# Nanobody variants against testis-expressed protein 30

The target is testis-expressed protein 30, isoform X4, from Homininae.

Target sequence: MYKYDTVFCICYLETLLKILDNTKVSLNQACPTHGPHMAQDSFERGPTQNYLKTSGEYKLAGVFLGGRSMGSRAAASVMCHIEPDDGDDFVRGLICISYPLHHPKQQHKLRDEDLFRLKEPVLFVSGSADEMCEKNLLEKVAQKMQAPHKIHWIEKANHSMAVKGRSTNDVFKEINTQILFWIQEITEMDKKCH

Starting nanobody, numbered sequentially along the chain: EVQLQASGGGLVQAGGSLRLSCAASGSGFTIYSMAWYRQSPGKERELVAKSYSRISYVADSVKGRFTISNDAAKNTVDLQMNSLKPEDTAVYYCNARIWRRGSTTSTSANVWGQGTQVTVSS

Predicted starting complex, target first:
Amino acid sequence: MYKYDTVFCICYLETLLKILDNTKVSLNQACPTHGPHMAQDSFERGPTQNYLKTSGEYKLAGVFLGGRSMGSRAAASVMCHIEPDDGDDFVRGLICISYPLHHPKQQHKLRDEDLFRLKEPVLFVSGSADEMCEKNLLEKVAQKMQAPHKIHWIEKANHSMAVKGRSTNDVFKEINTQILFWIQEITEMDKKCH
Amino acid sequence: EVQLQASGGGLVQAGGSLRLSCAASGSGFTIYSMAWYRQSPGKERELVAKSYSRISYVADSVKGRFTISNDAAKNTVDLQMNSLKPEDTAVYYCNARIWRRGSTTSTSANVWGQGTQVTVSS
Repeated sequence: MYKYDTVFCICYLETLLKILDNTKVSLNQACPTHGPHMAQDSFERGPTQNYLKTSGEYKLAGVFLGGRSMGSRAAASVMCHIEPDDGDDFVRGLICISYPLHHPKQQHKLRDEDLFRLKEPVLFVSGSADEMCEKNLLEKVAQKMQAPHKIHWIEKANHSMAVKGRSTNDVFKEINTQILFWIQEITEMDKKCH
Repeated sequence: EVQLQASGGGLVQAGGSLRLSCAASGSGFTIYSMAWYRQSPGKERELVAKSYSRISYVADSVKGRFTISNDAAKNTVDLQMNSLKPEDTAVYYCNARIWRRGSTTSTSANVWGQGTQVTVSS
């Protein structure tokens, strides 16, 4: 019933989580984003020229997979099954929001096996008060990963990304800003160096 | 600390060949891509060839004549230059885009080698 399809999306990881909570995982989704699409087959530089190159002869250069909570685990598992020898390095990285590294009462049982198999860059955006992801444990896991990583801690955020004294929109803005900065860093590495 | 060492330049007659080699040394990094740039007098530095994973790019001006190859185990990238022309005369620079491993973050960095002169006589 449910399948993964190829998806290009910058900001709607909640939709991916919904799809990944089913018994089937799909790479494609109809992303309802109004944000820019990423296109990568040009050596041109400049914000106006780069962010809308999806028409004419230019192609989508790649996608980022991601998810929230159990969706991030499912996205990691999907990435482990993508053949590294496929002729197109289309999946450029993984975004994990509130990665559920362990059960709150079972910090000795880590859900990290798939993380060690990843080779593409991984962004973790996690709450420093997340009882399903102890800060020191995630940092130790990330240091053992072969994949390049970045961890952004949302100070005092719990598993639901709630922070006392901050609005939900304020926290989501921080998350989205970090995701966009990280995506830009990766896509700039594909371009001409200076 | 990461350092790039380029070698293999020199003087060659038109129609000849040269092979440039670049080796990355140091610890605490992973290479994302390696590339060759060149700069002729009075011109801006231009990308000649780039290697990322199994994908290679070669600039149109040298397509069919230059080939880029890498050896990930040795952290080296080579540029095989065939059918050289006087307009290929330039200083050739090796470049690497790397991930530096940190405690909570891998950060990207851009590393340049010293140039090596290639001179093609007519």

All structures here, and all verdicts on whether a mutation helps, hurts or preserves binding, come from computation rather than measurement.

## 1. R54N

In the starting design, the first incumbent, R54 of CDR2 only grazes the target's P84 and D89. Shortening it to a neutral asparagine is predicted to be deleterious, and the variant cannot be placed reliably on the target. Such light contacts explain little, though the positive charge may suit this aspartate-rich target loop.

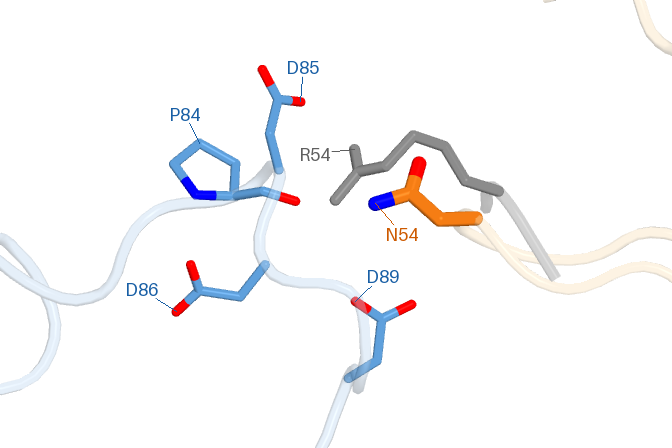
R54N overlaid on the incumbent's pose near target P84, D85, D86 and D89, with the old side chain gray, the new one orange and target residues blue. Here and below, any dashes link polar atoms that lie close in one sampled model; only those that persist from model to model count as bonds in the text.

## 2. S108R

S108 in CDR3 hydrogen-bonds to the target's helical E185 through both backbone and side chain, and rests against E185 and M189. The arginine variant is expected to be a weaker binder, and its docking is uncertain. Although arginine could pair with a glutamate, it is probably too large for serine's close fit.

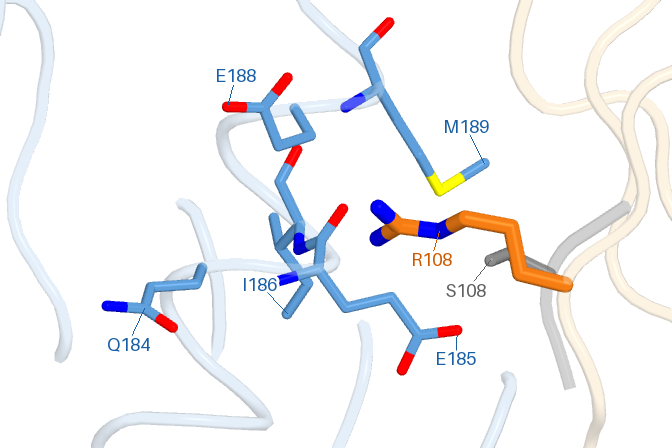
S108R overlaid on the incumbent's pose beside target E185, I186 and M189.

## 3. T105N

T105 in CDR3 lies against K150 on a target strand. Asparagine here is predicted to boost binding greatly, and this variant becomes the incumbent.

N105 keeps the K150 contact and adds a hydrogen bond to the target's I151 backbone. Its neighbor T104 gives up target I151 and E139 and bonds through its backbone to H149. Binder R101 also gains a bond to the target's Q146 backbone, and binder Y32 settles against target D190. The amide likely reaches a backbone group that threonine's shorter hydroxyl cannot, reseating the loop.

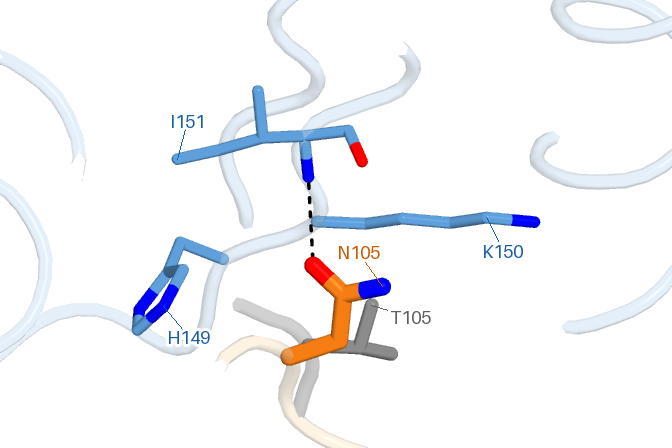
T105N beside target H149, K150 and I151.

## 4. R101N

R101 in CDR3 hydrogen-bonds to the backbone of the target's M145 and Q146, just past the end of a helix. Swapping it for asparagine is predicted to impair binding severely, and no dependable model of the complex emerges. Asparagine can donate hydrogen bonds, but probably lacks the reach and charge that suit arginine to these carbonyls.

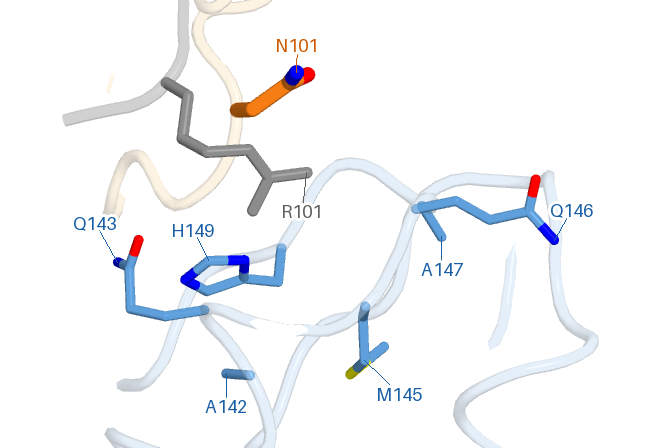
R101N overlaid on the incumbent's pose near target A142, M145 and Q146.

## 5. S33N

S33 in CDR1 makes only glancing contact with the target's M189. Mutation to asparagine is predicted to be beneficial, so it joins T105N in the incumbent. N33 hydrogen-bonds to the M189 backbone, while binder K50 loses its own bond there. The longer side chain appears to take over that role, perhaps with better geometry.

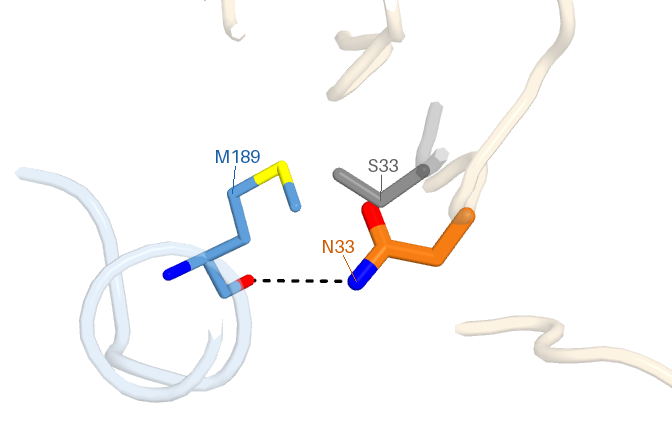
S33N next to target M189.

## 6. S108P

Proline now replaces the binder serine that bonds to the target's E185 and leans on M189. The mutation is predicted to be strongly deleterious, leaving the binder without a convincing placement. Proline has neither a hydroxyl nor a backbone NH, so it presumably forfeits the bonds to E185, and its ring may also distort CDR3.

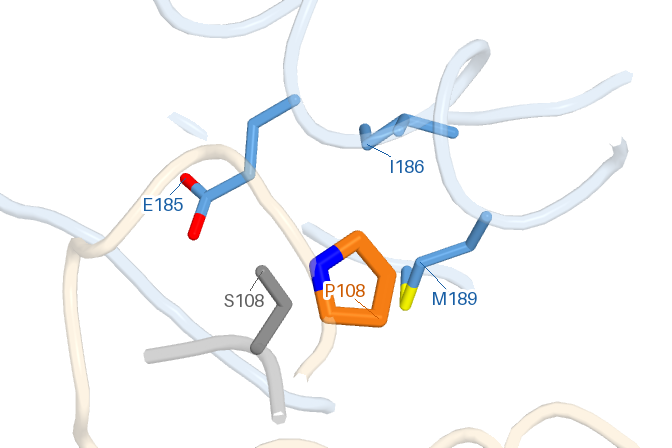
S108P overlaid on the incumbent's pose beside target E185, I186 and M189.

## 7. R101Q

In the current incumbent, binder R101 hydrogen-bonds to the target's M145 backbone. Glutamine offers an amide with somewhat more reach than asparagine. This variant is expected to be a much weaker binder, and its position on the target is unresolved. The extra carbon apparently cannot make up for arginine's length or its charged guanidinium group.

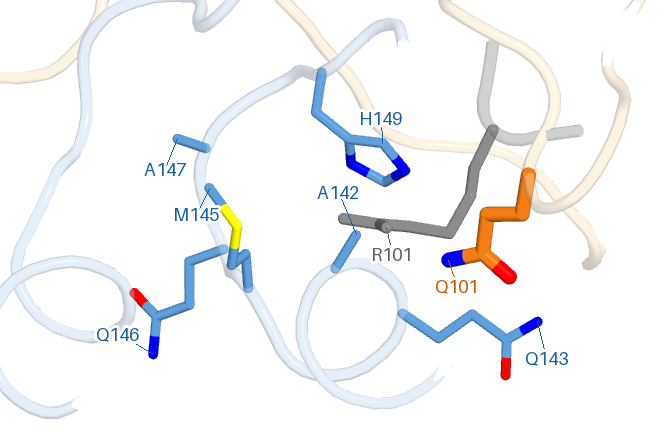
R101Q near target A142, Q143, M145 and Q146.

## 8. N105I

Binder N105 touches the target's K150 and bonds to the I151 backbone. Hydrophobic isoleucine in its place is predicted to diminish binding sharply, with no trustworthy bound structure. Its side chain cannot hydrogen-bond, and it shares threonine's β-branching. Both comparisons suggest that this strand edge prefers an amide able to reach its backbone.

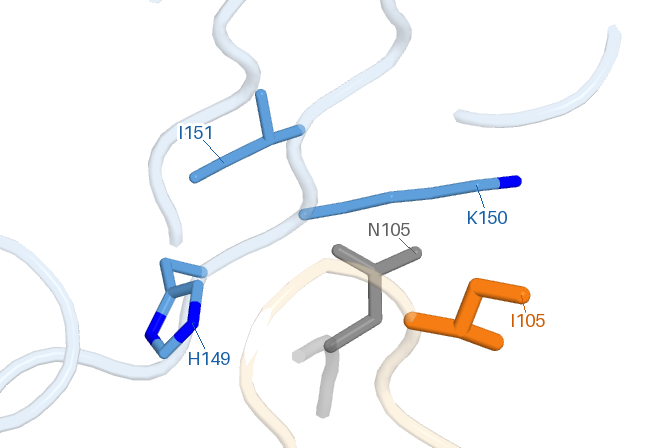
N105I beside target H149, K150 and I151.

## 9. R101E

This mutation reverses the charge of the binder residue that bonds to the target's M145 backbone. It is predicted to be highly deleterious, and the modelled complex is unreliable. A carboxylate cannot donate hydrogen bonds to carbonyls and is disfavored near a helix's C-terminal end. Together with the two amide variants, this points to a need for a long, positive donor.

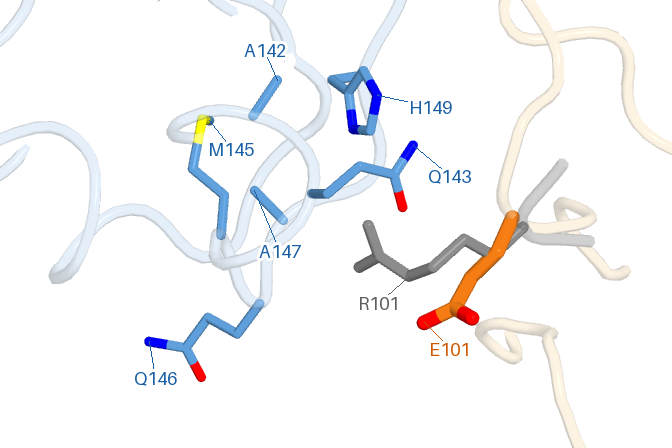
R101E overlaid on the incumbent's pose near target A142, M145 and Q146.

## 10. S106T

S106 in CDR3 sits against the target's P148, pairs backbone to backbone with H149, and bonds to that backbone through its hydroxyl too. Threonine, which adds just a methyl group, is predicted to impair binding. Yet T106 keeps all these interactions and gains a hydrogen bond to the H149 side chain. The contacts do not explain the result, though slight crowding is possible.

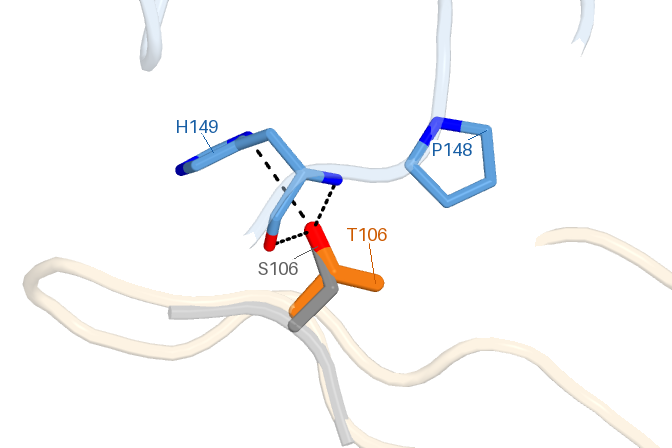
S106T beside target P148 and H149.

## 11. R97L

R97, at the base of CDR3, hydrogen-bonds to the backbone of the target's E188 and K191 and lies along M189 and C193. With leucine here, the nanobody is expected to be a far weaker binder, and it finds no well-defined position. Leucine could supply nonpolar contact, but probably leaves the backbone groups of the target's C-terminal segment without a partner.

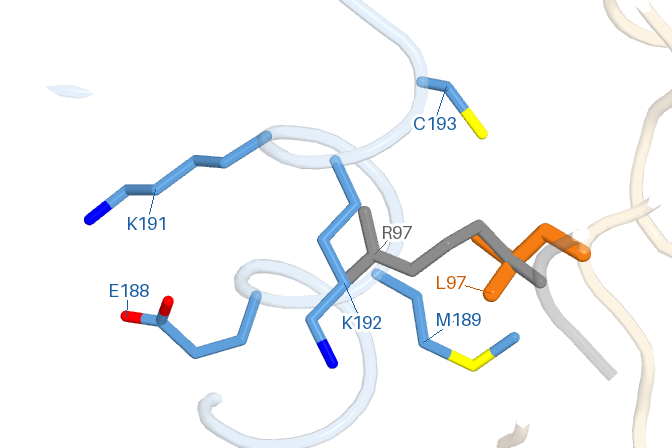
R97L near target E188, M189, K191 and C193.

## 12. R97I

Isoleucine is the next replacement for the binder arginine that bonds to target E188 and K191 and touches M189 and C193. It is predicted to diminish binding substantially.

I97 retains only the M189 contact. The losses spread: binder N33 no longer bonds to target M189, the S108 backbone releases target E185, and binder I55 leaves target G87. A purely nonpolar residue here seems to loosen the surrounding interface.

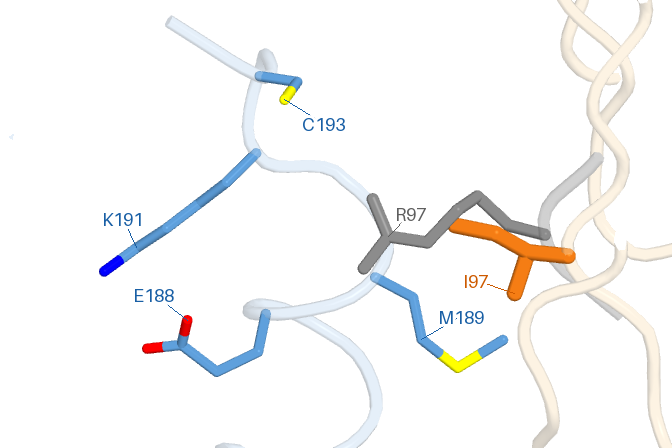
R97I near target E188, M189, K191 and C193.

## 13. Y52R

Y52 in CDR2 has no persistent contact with the target. Arginine at this position is predicted to improve binding, and the incumbent now carries Y52R alongside S33N and T105N.

R52 rests against the target's D89, forms a salt bridge with it and hydrogen-bonds to its backbone. These gains apparently outweigh the like charge of nearby target R92 and the lost contact between binder I55 and target G87.

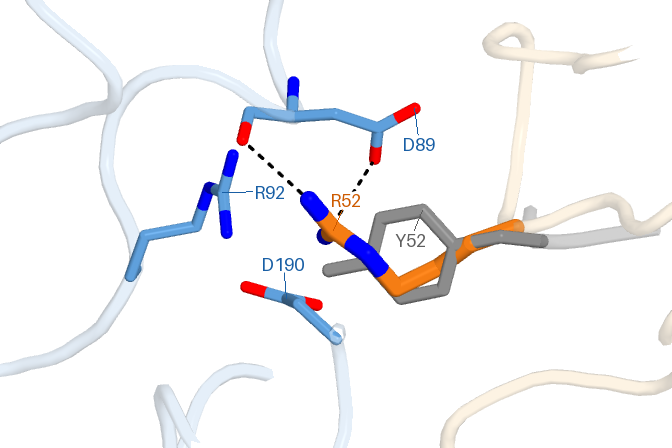
Y52R among target D89, R92 and D190.

## 14. S108P

Proline returns on the background containing R52, where binder S108 still bonds to the target's E185 and touches M189. Again the mutation is predicted to be strongly deleterious.

This time a complex is modelled, but the binder shifts and P108 touches only M189. Binder S53, G102 and S103 gain bonds to target D88, M145 and H149, respectively. Meanwhile, binder Y37 and K50 lose their bonds to the backbone of target C193 and D190, and Y32 no longer rests on D190. The new contacts appear unable to replace the hold on E185 and the C-terminal segment.

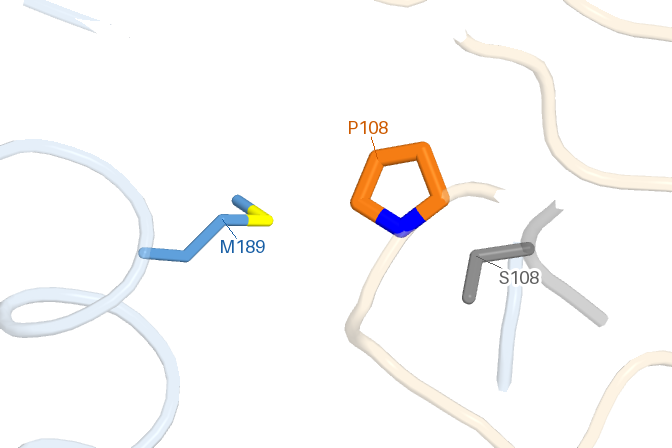
S108P near target M189, with the earlier binder overlaid on the variant's pose.

## 15. S108D

Aspartate puts a small acidic side chain where the binder's serine bonds to target E185 and touches M189. The variant is expected to be a much weaker binder and yields no credible docking. Repulsion from E185 is the likely cause. Given the arginine and proline results, the site seems to need a small, neutral hydrogen-bond donor.

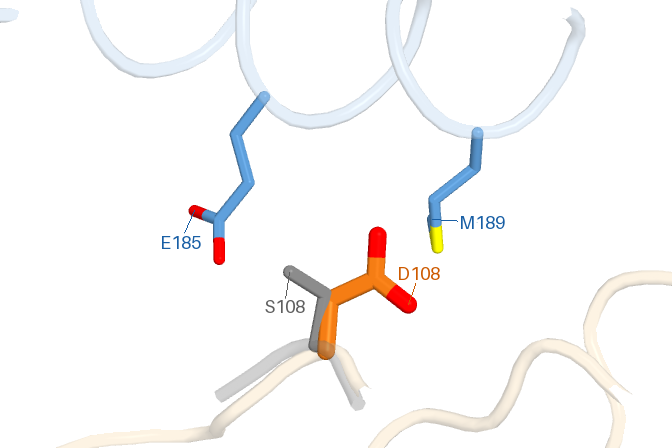
S108D overlaid on the incumbent's pose beside target E185 and M189.

## 16. S53P

S53 in CDR2 hydrogen-bonds to the target's D89. Replacing it with proline is predicted to diminish binding. P53 makes no lasting target contact, and although binder R54 gains contact with target D88, binder R97 loses its bond to the E188 backbone. The missing hydroxyl probably matters, and proline may reshape the loop as well.

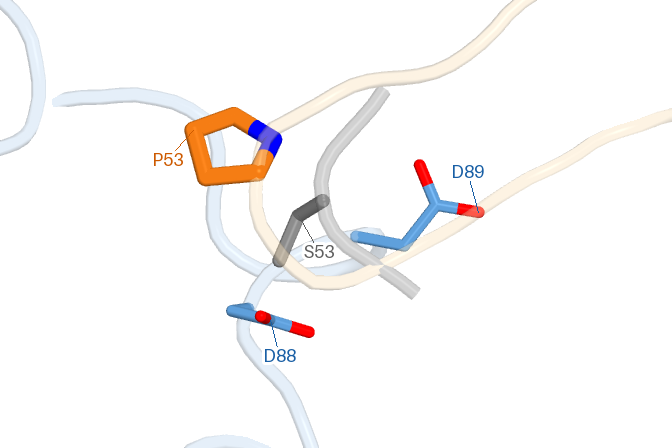
S53P near target D88 and D89.

## 17. T30Y

T30 in CDR1 just brushes the target's Q146 and P148. Enlarging it to tyrosine is predicted to impair binding markedly.

Y30 does settle against P148, and binder R54 and R97 gain bonds to the backbone of target P84 and M189, respectively. However, the backbone bond from binder S108 to target E185 disappears, as it does with R97I. The bulky ring may nudge CDR3 out of place, though the contacts only partly explain so large an effect.

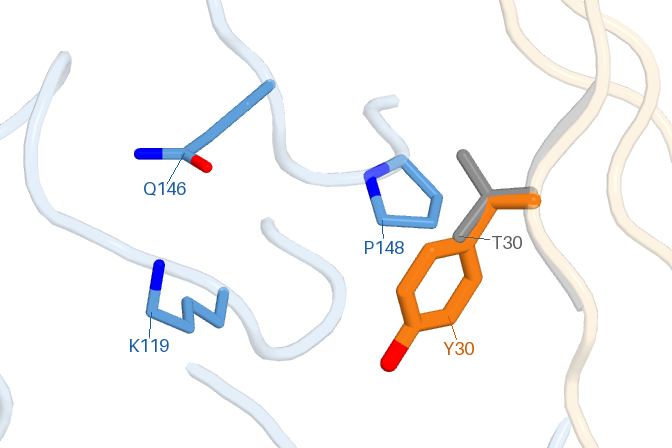
T30Y near target K119, Q146 and P148.

## 18. R97N

Asparagine brings a short, polar side chain to the place where binder R97 bonds to the backbone of target E188 and K191 and touches M189 and C193. The mutation is predicted to be neutral, so the incumbent keeps its arginine.

N97 touches M189 and bonds to its backbone instead, while framework W112 loses contact with target C193. The contrast with leucine and isoleucine suggests that hydrogen bonding to this backbone matters more than charge or length, although those variants lacked Y52R.

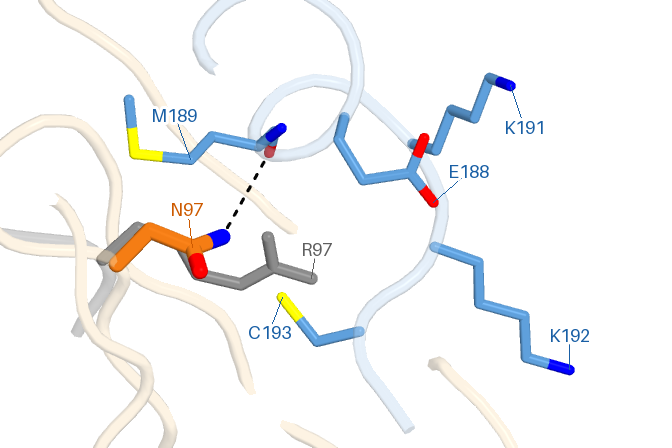
R97N near target E188, M189, K191 and C193.

## The resulting design

The best design combines S33N, Y52R and T105N. It is expected to be a much stronger binder than the starting nanobody, and its interface is modelled with confidence.

Final sequence: EVQLQASGGGLVQAGGSLRLSCAASGSGFTIYNMAWYRQSPGKERELVAKSRSRISYVADSVKGRFTISNDAAKNTVDLQMNSLKPEDTAVYYCNARIWRRGSTNSTSANVWGQGTQVTVSS

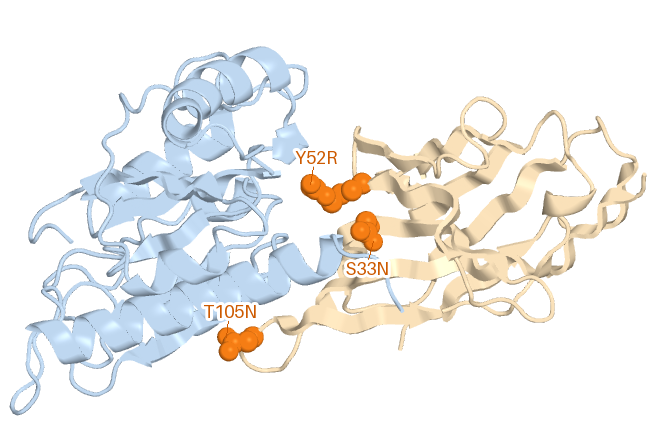
The whole final complex, with the target pale blue, the binder pale orange and the side chains that differ from the start as orange spheres.

## What the predictions favor

Above all, the predictions favor polar side chains that reach exposed target backbone. In CDR3, R101 serves the target's M145 and Q146, and no tested substitute suffices. Along the target's H149–I151 strand, asparagine is preferred at binder position 105 and serine at 106.

On the target's C-terminal helix and tail, the models favor serine at binder position 108 against E185, asparagine at 33 against M189, and a donor, either arginine or asparagine, at 97. Binder W99 lies against target P121, P148, E185, I186 and M189, while Y32, Y37, K50 and W112 hold the stretch from M189 to C193. These five positions are untested, so their importance is inferred from contacts alone.

Near the target's acidic D89, the predictions favor positive charges and hydrogen-bond donors in CDR2: R52, S53 and R54.

They argue against aliphatic residues at binder positions 97 and 105, acids at 101 and 108, proline at 53 and 108, and added bulk at 30, 106 and 108. An extra contact alone does not ensure better predicted binding, particularly when the backbone bond from binder S108 to target E185 is lost along the way.